Biochemist: The target is a DUF1508 domain-containing protein from Micromonosporaceae, possibly just one domain of it: MRYQFHRTRGGQVIWRLVGLNNRILGVSPGSFAGVQAAAEAVQNVRDRASAGSVAVARDATRRWRWSIVDAEFGVLAVASHGYELRITCEAAVQRFMESATSAVIDETLGRRGRFWRPTAE

The starting nanobody is: EVQLVESGGGLVQPGRSLTLSCAASGFTVSNNNLGWYRQAPGKQRELVAAIIRGTEFYADSVKGRFTISRDNAKNSIYLQMNSLRPEDTALYYCAAFPNGGSQKAYWGQGTQVTVSS

Predicted starting complex, target first:
Amino acid sequence: MRYQFHRTRGGQVIWRLVGLNNRILGVSPGSFAGVQAAAEAVQNVRDRASAGSVAVARDATRRWRWSIVDAEFGVLAVASHGYELRITCEAAVQRFMESATSAVIDETLGRRGRFWRPTAE
Amino acid sequence: EVQLVESGGGLVQPGRSLTLSCAASGFTVSNNNLGWYRQAPGKQRELVAAIIRGTEFYADSVKGRFTISRDNAKNSIYLQMNSLRPEDTALYYCAAFPNGGSQKAYWGQGTQVTVSS
């Protein structure tokens, strides 16, 4: 399990928690001006996410999404995608929380061409 | 400087409605995760409602009675509270979470809601 940093199209940075098979377990709730801010956010996730409040709700497409909320830092992490079933979404956030503290930080910024580009598809 | 200013609290009878407002300055509500929290005497501050990446989340105790919304033109967020109950009595806080958890949340001063006969 590892946290990865990726640069967005706008030059900002996001983080992802990635499993052993490159499956995304959860993502940053927004983007950051640089790797330093993203790394600080990851440190707060490592320190606080396992004890955070879980929020589960349907999104605009009627799929289930989760968020982890901390009383001091607000939204720590969110689901990478919508889930068809609430129970699957709840299992996904539990897996994220179980991995968040022990996951290692991958210090390499994501390669060019690995950034997600929704409009290019 | 970031500021969040709540208003609209007061004393109301059970079953009545209130609308809380939160005027933001120093940042834009359209680009941030936003929430309403409440704290009753002797209890921990709890999340009531939030807008997180465009999805509305509600505590189970208020679902179906409370509605969070925002007005980007007024740079404000709202909490519509219907069918109020005595257990909704609390100090209500507006919060904003810039930069996705890298900085501490900004909090307002709170507005008191008291639901009593």

Where do they meet?

Structural biologist: The site spans target strand residues around A57 and S67, the S28 to A33 and D70 to V75 loops, and helical residues including A41 and N44. Numbering runs sequentially along each chain, with no antibody scheme. All structures and outcomes here are computed predictions, not laboratory measurements. Each mutant is compared with the reference, the best design so far.

Biochemist: Does S102G in the binder favour binding or disfavour it?

Structural biologist: It is predicted to favour it, and becomes the reference. In CDR3, serine rests against target A41. Glycine instead makes backbone hydrogen bonds to target N44 and V75, perhaps because the loop can settle differently without the side chain.

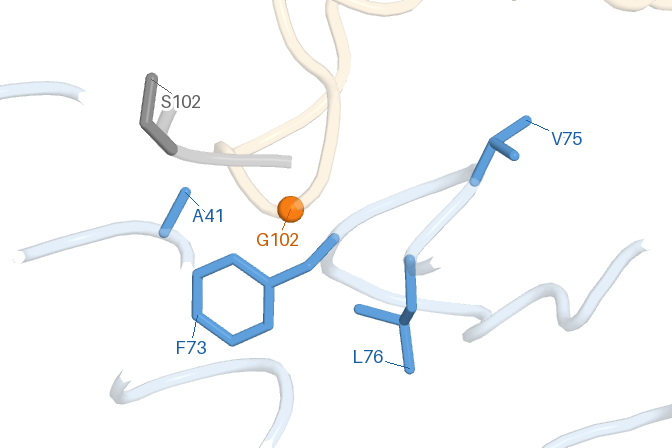
S102G with the old binder overlaid on the new pose, old residue gray, new orange, and target A41, F73, V75 and L76 blue. In every panel, a dashed line is a polar contact in that particular model; the text counts only contacts that most of the models share.

Biochemist: Should K104S bind worse than the reference?

Structural biologist: No, about the same by prediction, so lysine stays. Serine gives up a salt bridge to target E72 and only grazes E72 and F73, suggesting these CDR3 contacts add little.

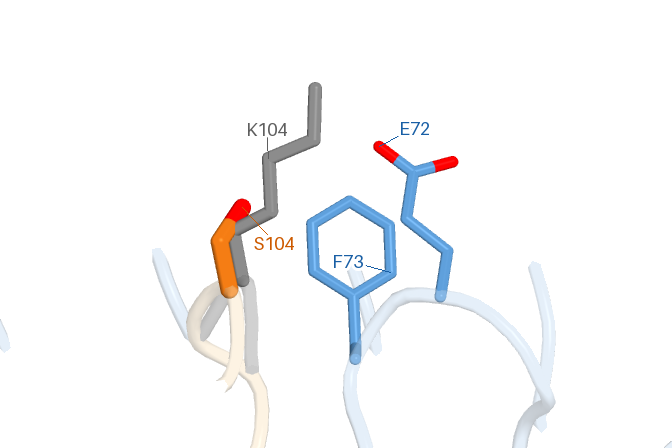
K104S beside target E72 and F73.

Biochemist: After G100R, does binding go down?

Structural biologist: Yes, predicted binding falls. This CDR3 glycine's backbone hydrogen bonds to target G30 and S31 disappear, as do those from binder G102, while arginine merely brushes target S31 and F32. The loop may not accommodate its bulk.

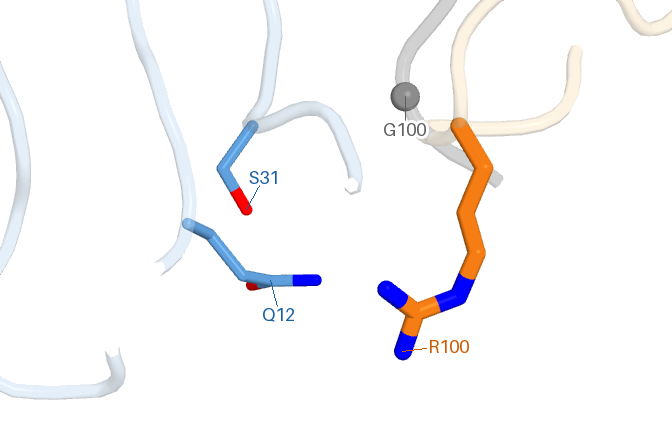
G100R near target Q12 and S31, with the old binder overlaid on the new pose.

Biochemist: F57V: keep or toss?

Structural biologist: Toss; modelled binding worsens. The CDR2 phenylalanine lies across target A55 to A57 and R65 to S67. Valine reaches only A55 and A57, so being hydrophobic seems insufficient without the ring's breadth.

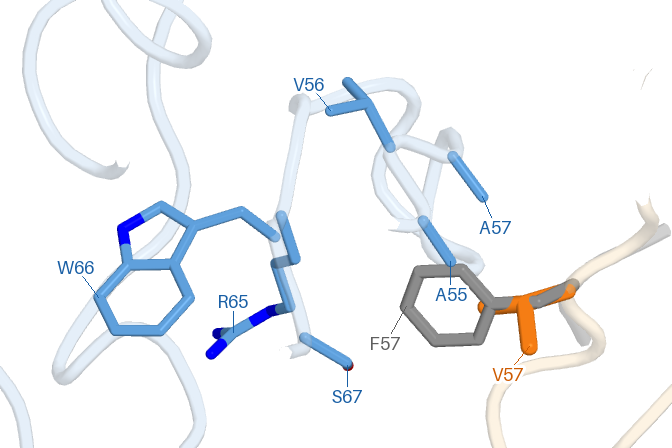
F57V against target A55 to A57 and R65 to S67.

Biochemist: Is the binder improved by N99Q?

Structural biologist: It appears not; predicted binding is similar, and the reference stands. Asparagine, in CDR3, skims target G30 and S31. Glutamine gains a backbone hydrogen bond to G30, while binder K104 loses its packing against target E72.

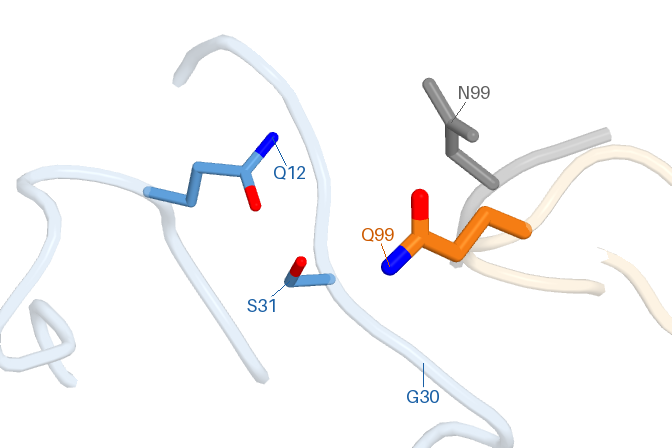
N99Q near target Q12, G30 and S31.

Biochemist: Is Q103F bad news for binding?

Structural biologist: Neither good nor bad in the prediction, so glutamine stays. This CDR3 position trades contact with target F32 for A41, N44, F73 and L76, but binder G102 loses its backbone hydrogen bonds. Gains and losses may cancel.

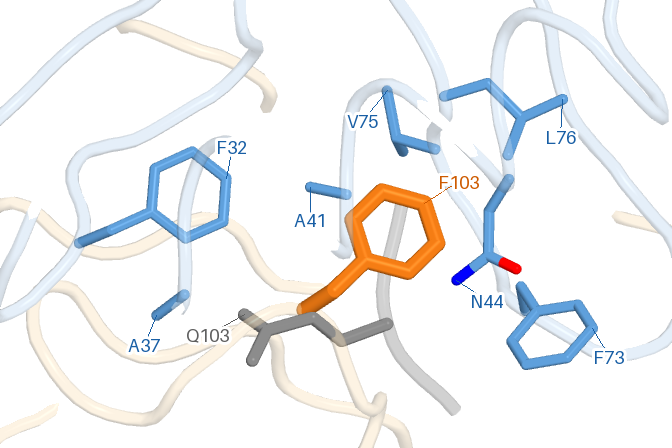
Q103F among target F32, A41, N44, F73 and L76.

Biochemist: Does T55V favour binding or disfavour it?

Structural biologist: Neither, the predictions suggest, and threonine remains. It sits in CDR2 against target A57 and D59. Valine, similar in shape, retains the D59 contact, so the hydroxyl looks dispensable.

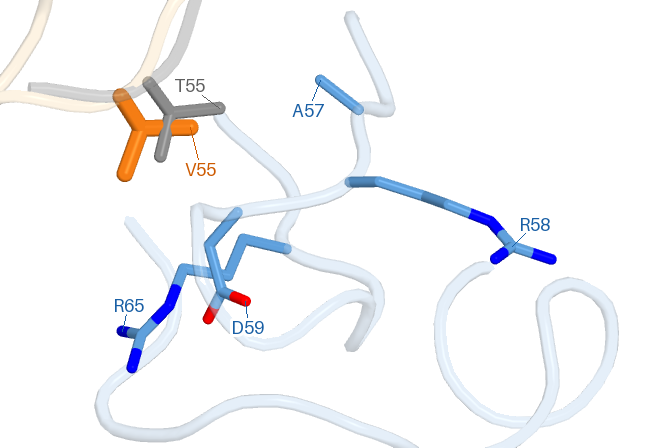
T55V beside target A57, R58, D59 and R65.

Biochemist: Should the L34M mutant bind worse than the reference?

Structural biologist: No, it is expected to bind better, and is carried forward. Neither residue at this CDR1 position holds a lasting target contact. Binder Q103 gains a backbone hydrogen bond with target F73, so the benefit may be indirect.

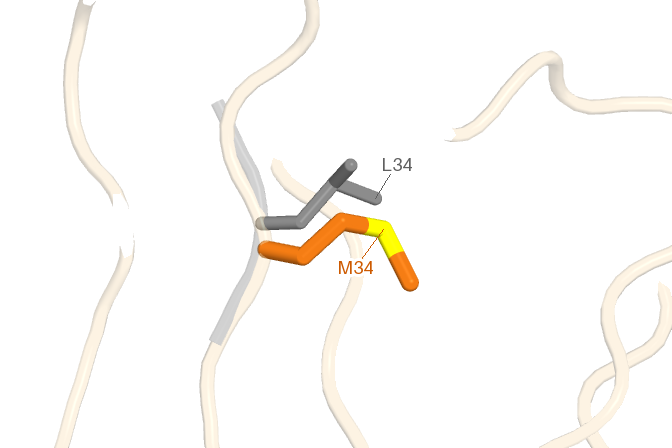
L34M, with no target residue close enough to draw.

Biochemist: Does binding drop with N99V?

Structural biologist: Yes, computed binding drops. Both residues make the same backbone hydrogen bond to target G30 in this background, and the contacts don't explain the decline.

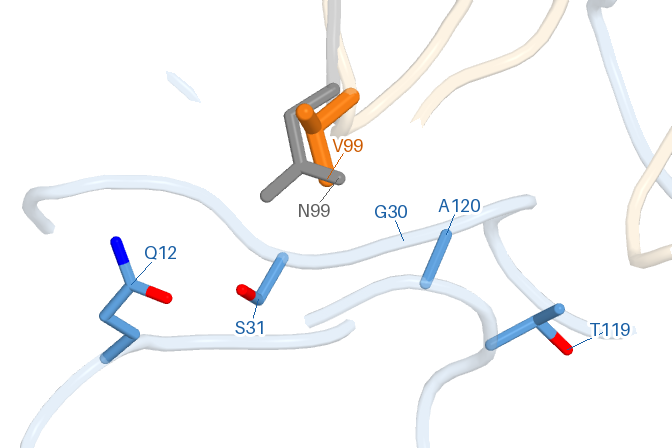
N99V near target Q12, G30, S31, T119 and A120.

Biochemist: Keep or toss P98I?

Structural biologist: Keep; predicted binding improves, making this the reference. Neither residue steadily touches the target, but replacing rigid proline may let CDR3 rearrange. Binder N33 gains a hydrogen bond to target P29, and binder N99 now leans on target F32, although binder N99 and G102 lose backbone hydrogen bonds.

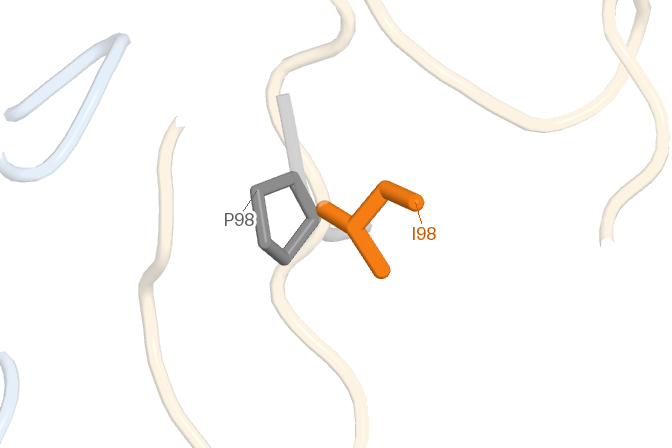
P98I, with no target residue within drawing range.

Biochemist: Is the binder improved by F57R?

Structural biologist: It appears not; predicted binding is far worse. No reliable pose emerges, so the new contacts are unknown. A flexible, charged chain is probably a poor substitute for a ring lying on the target's strands.

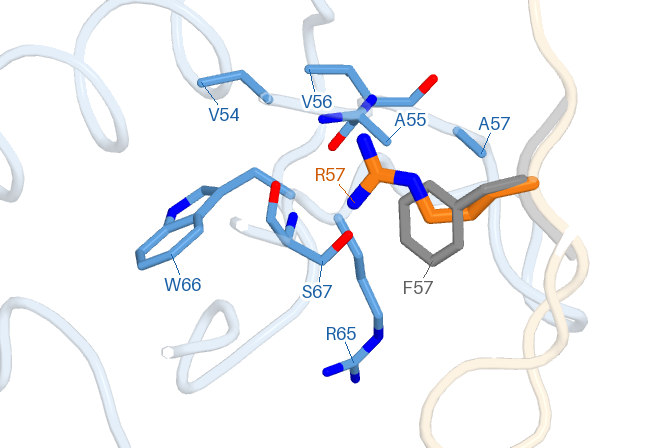
F57R overlaid on the earlier pose, with target V54 to A57 and R65 to S67.

Biochemist: Is T55G bad news?

Structural biologist: Yes, very bad for modelled binding. Threonine rests on target A57, whereas the glycine mutant cannot be placed with confidence. Removing the side chain may both cost packing and loosen CDR2.

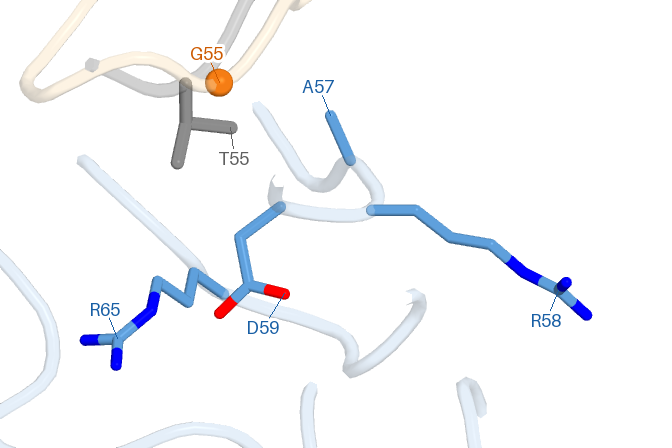
T55G with target A57, R58, D59 and R65.

Biochemist: Does T55D favour binding or disfavour it?

Structural biologist: It strongly disfavours it, by prediction. Aspartate loses the contact with target A57 and finds no stable replacement, and binder I52 comes away from target S67. Since valine is tolerated, this position seems to need a compact, uncharged side chain.

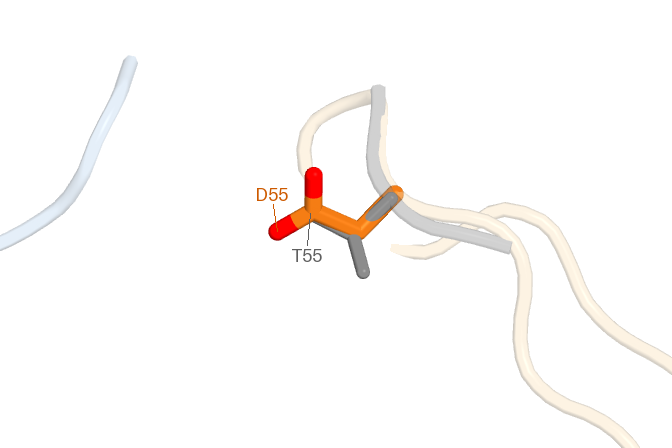
T55D with the old binder overlaid on the new pose and no target residue near enough to draw.

Biochemist: Should F57K bind worse than the reference?

Structural biologist: Yes, it is predicted to be far worse, with no trustworthy pose. Like arginine, lysine puts a charge where phenylalanine covers target A55 to A57 and R65 to S67, and burying it would probably be costly.

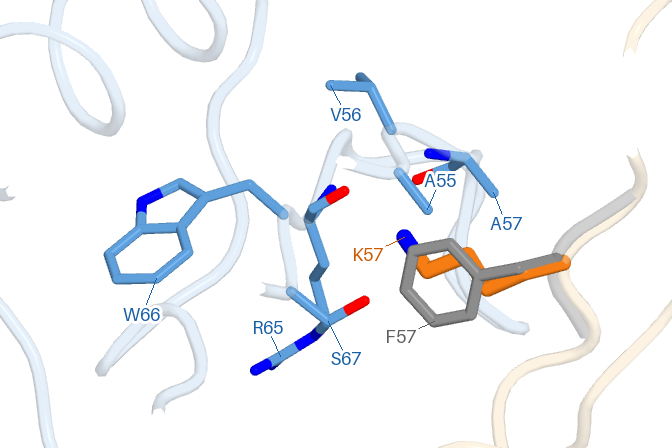
F57K overlaid on the earlier pose, with target A55 to A57 and R65 to S67.

Biochemist: After F97L, does binding go down?

Structural biologist: Yes, in the model it does. This CDR3 ring contacts target V69, G74 and V75, while leucine scarcely reaches V75. Binder G100 and Q103 also lose hydrogen bonds to target A33 and N44, so the ring may help position the loop.

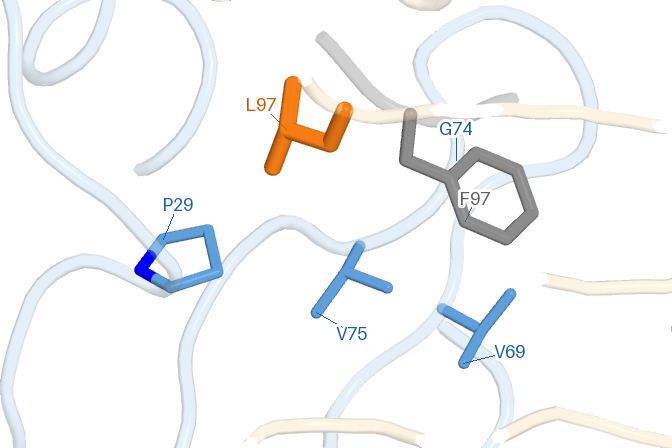
F97L beside target P29, V69, G74 and V75.

Biochemist: N33F: keep or toss?

Structural biologist: Toss; predicted binding worsens sharply. This CDR1 asparagine hydrogen-bonds to the backbone of target P29 and sits against V75. Phenylalanine cannot make that bond and may be too large, though its pose is too uncertain to tell.

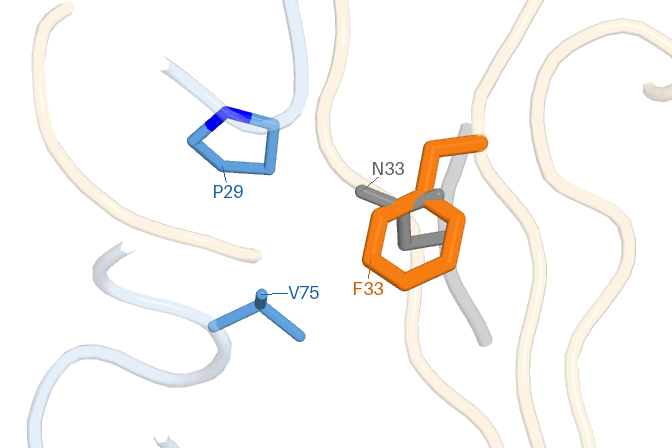
N33F with target P29 and V75.

Biochemist: Is the binder improved by I52H?

Structural biologist: Apparently not; computed binding is much worse. Histidine keeps this CDR2 position's contacts with target S67 and V75, even adding a hydrogen bond to S67, so those contacts don't explain it. Burying a polar ring, or the accompanying shift in CDR3 contacts, may be responsible.

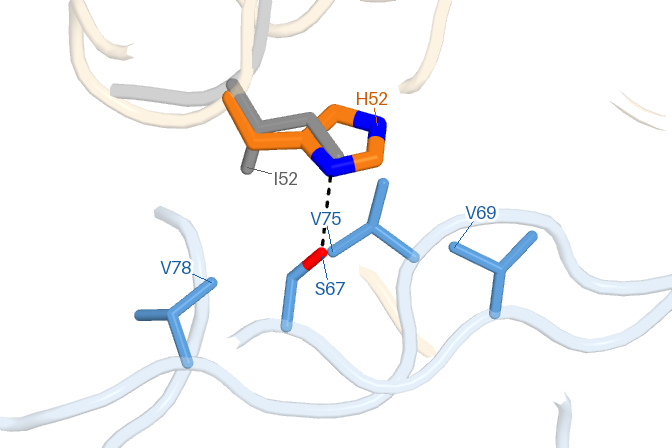
I52H among target S67, V69, V75 and V78.

Biochemist: Is N99I bad news for binding?

Structural biologist: No, the prediction is good news, and the mutation stays. Asparagine lies against target F32 alone, whereas isoleucine spans P29 to F32. That wider packing may help, but hydrophobicity alone is no explanation, since valine fares worse than asparagine. Isoleucine's extra reach may matter, or the neighbouring P98I, which the valine mutant lacks.

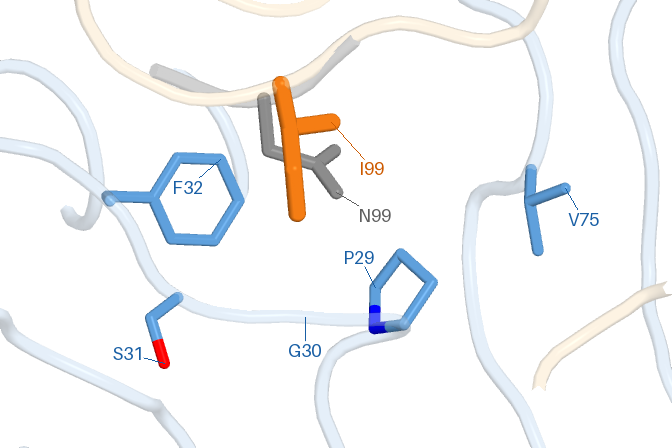
N99I beside target P29 to F32 and V75.

Biochemist: Which design is best overall?

Structural biologist: S102G+L34M+P98I+N99I, which ranks far above the start and has a confidently predicted interface: EVQLVESGGGLVQPGRSLTLSCAASGFTVSNNNMGWYRQAPGKQRELVAAIIRGTEFYADSVKGRFTISRDNAKNSIYLQMNSLRPEDTALYYCAAFIIGGGQKAYWGQGTQVTVSS

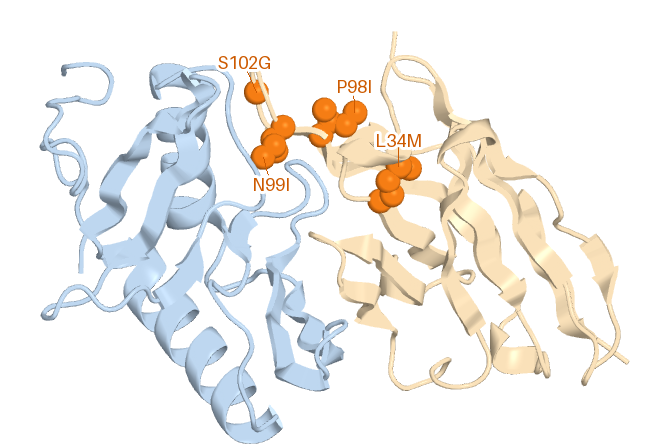
The final complex, target pale blue and binder pale orange, with side chains that differ from the start as orange spheres.

Biochemist: What does this target want from a binder?

Structural biologist: The predictions favour aromatic rings at binder positions 57, across the target's strands, and 97, against target V69, G74 and V75. Around them, the binder does best with aliphatic I52, a compact, uncharged threonine or valine at 55, and small, polar N33 to bond with the target's backbone.

In CDR3 they favour glycines at 100 and 102, with isoleucines at 98 and 99, the latter covering target P29 to F32. Binder I98 and M34 seem to help without steady contact, so residues behind the interface deserve attention too. Positions 103 and 104 each tolerate the one replacement tried.

They argue against charge at binder 55 or 57, glycine at 55, smaller side chains at 57 or 97, histidine at 52, and bulk at 33 or 100.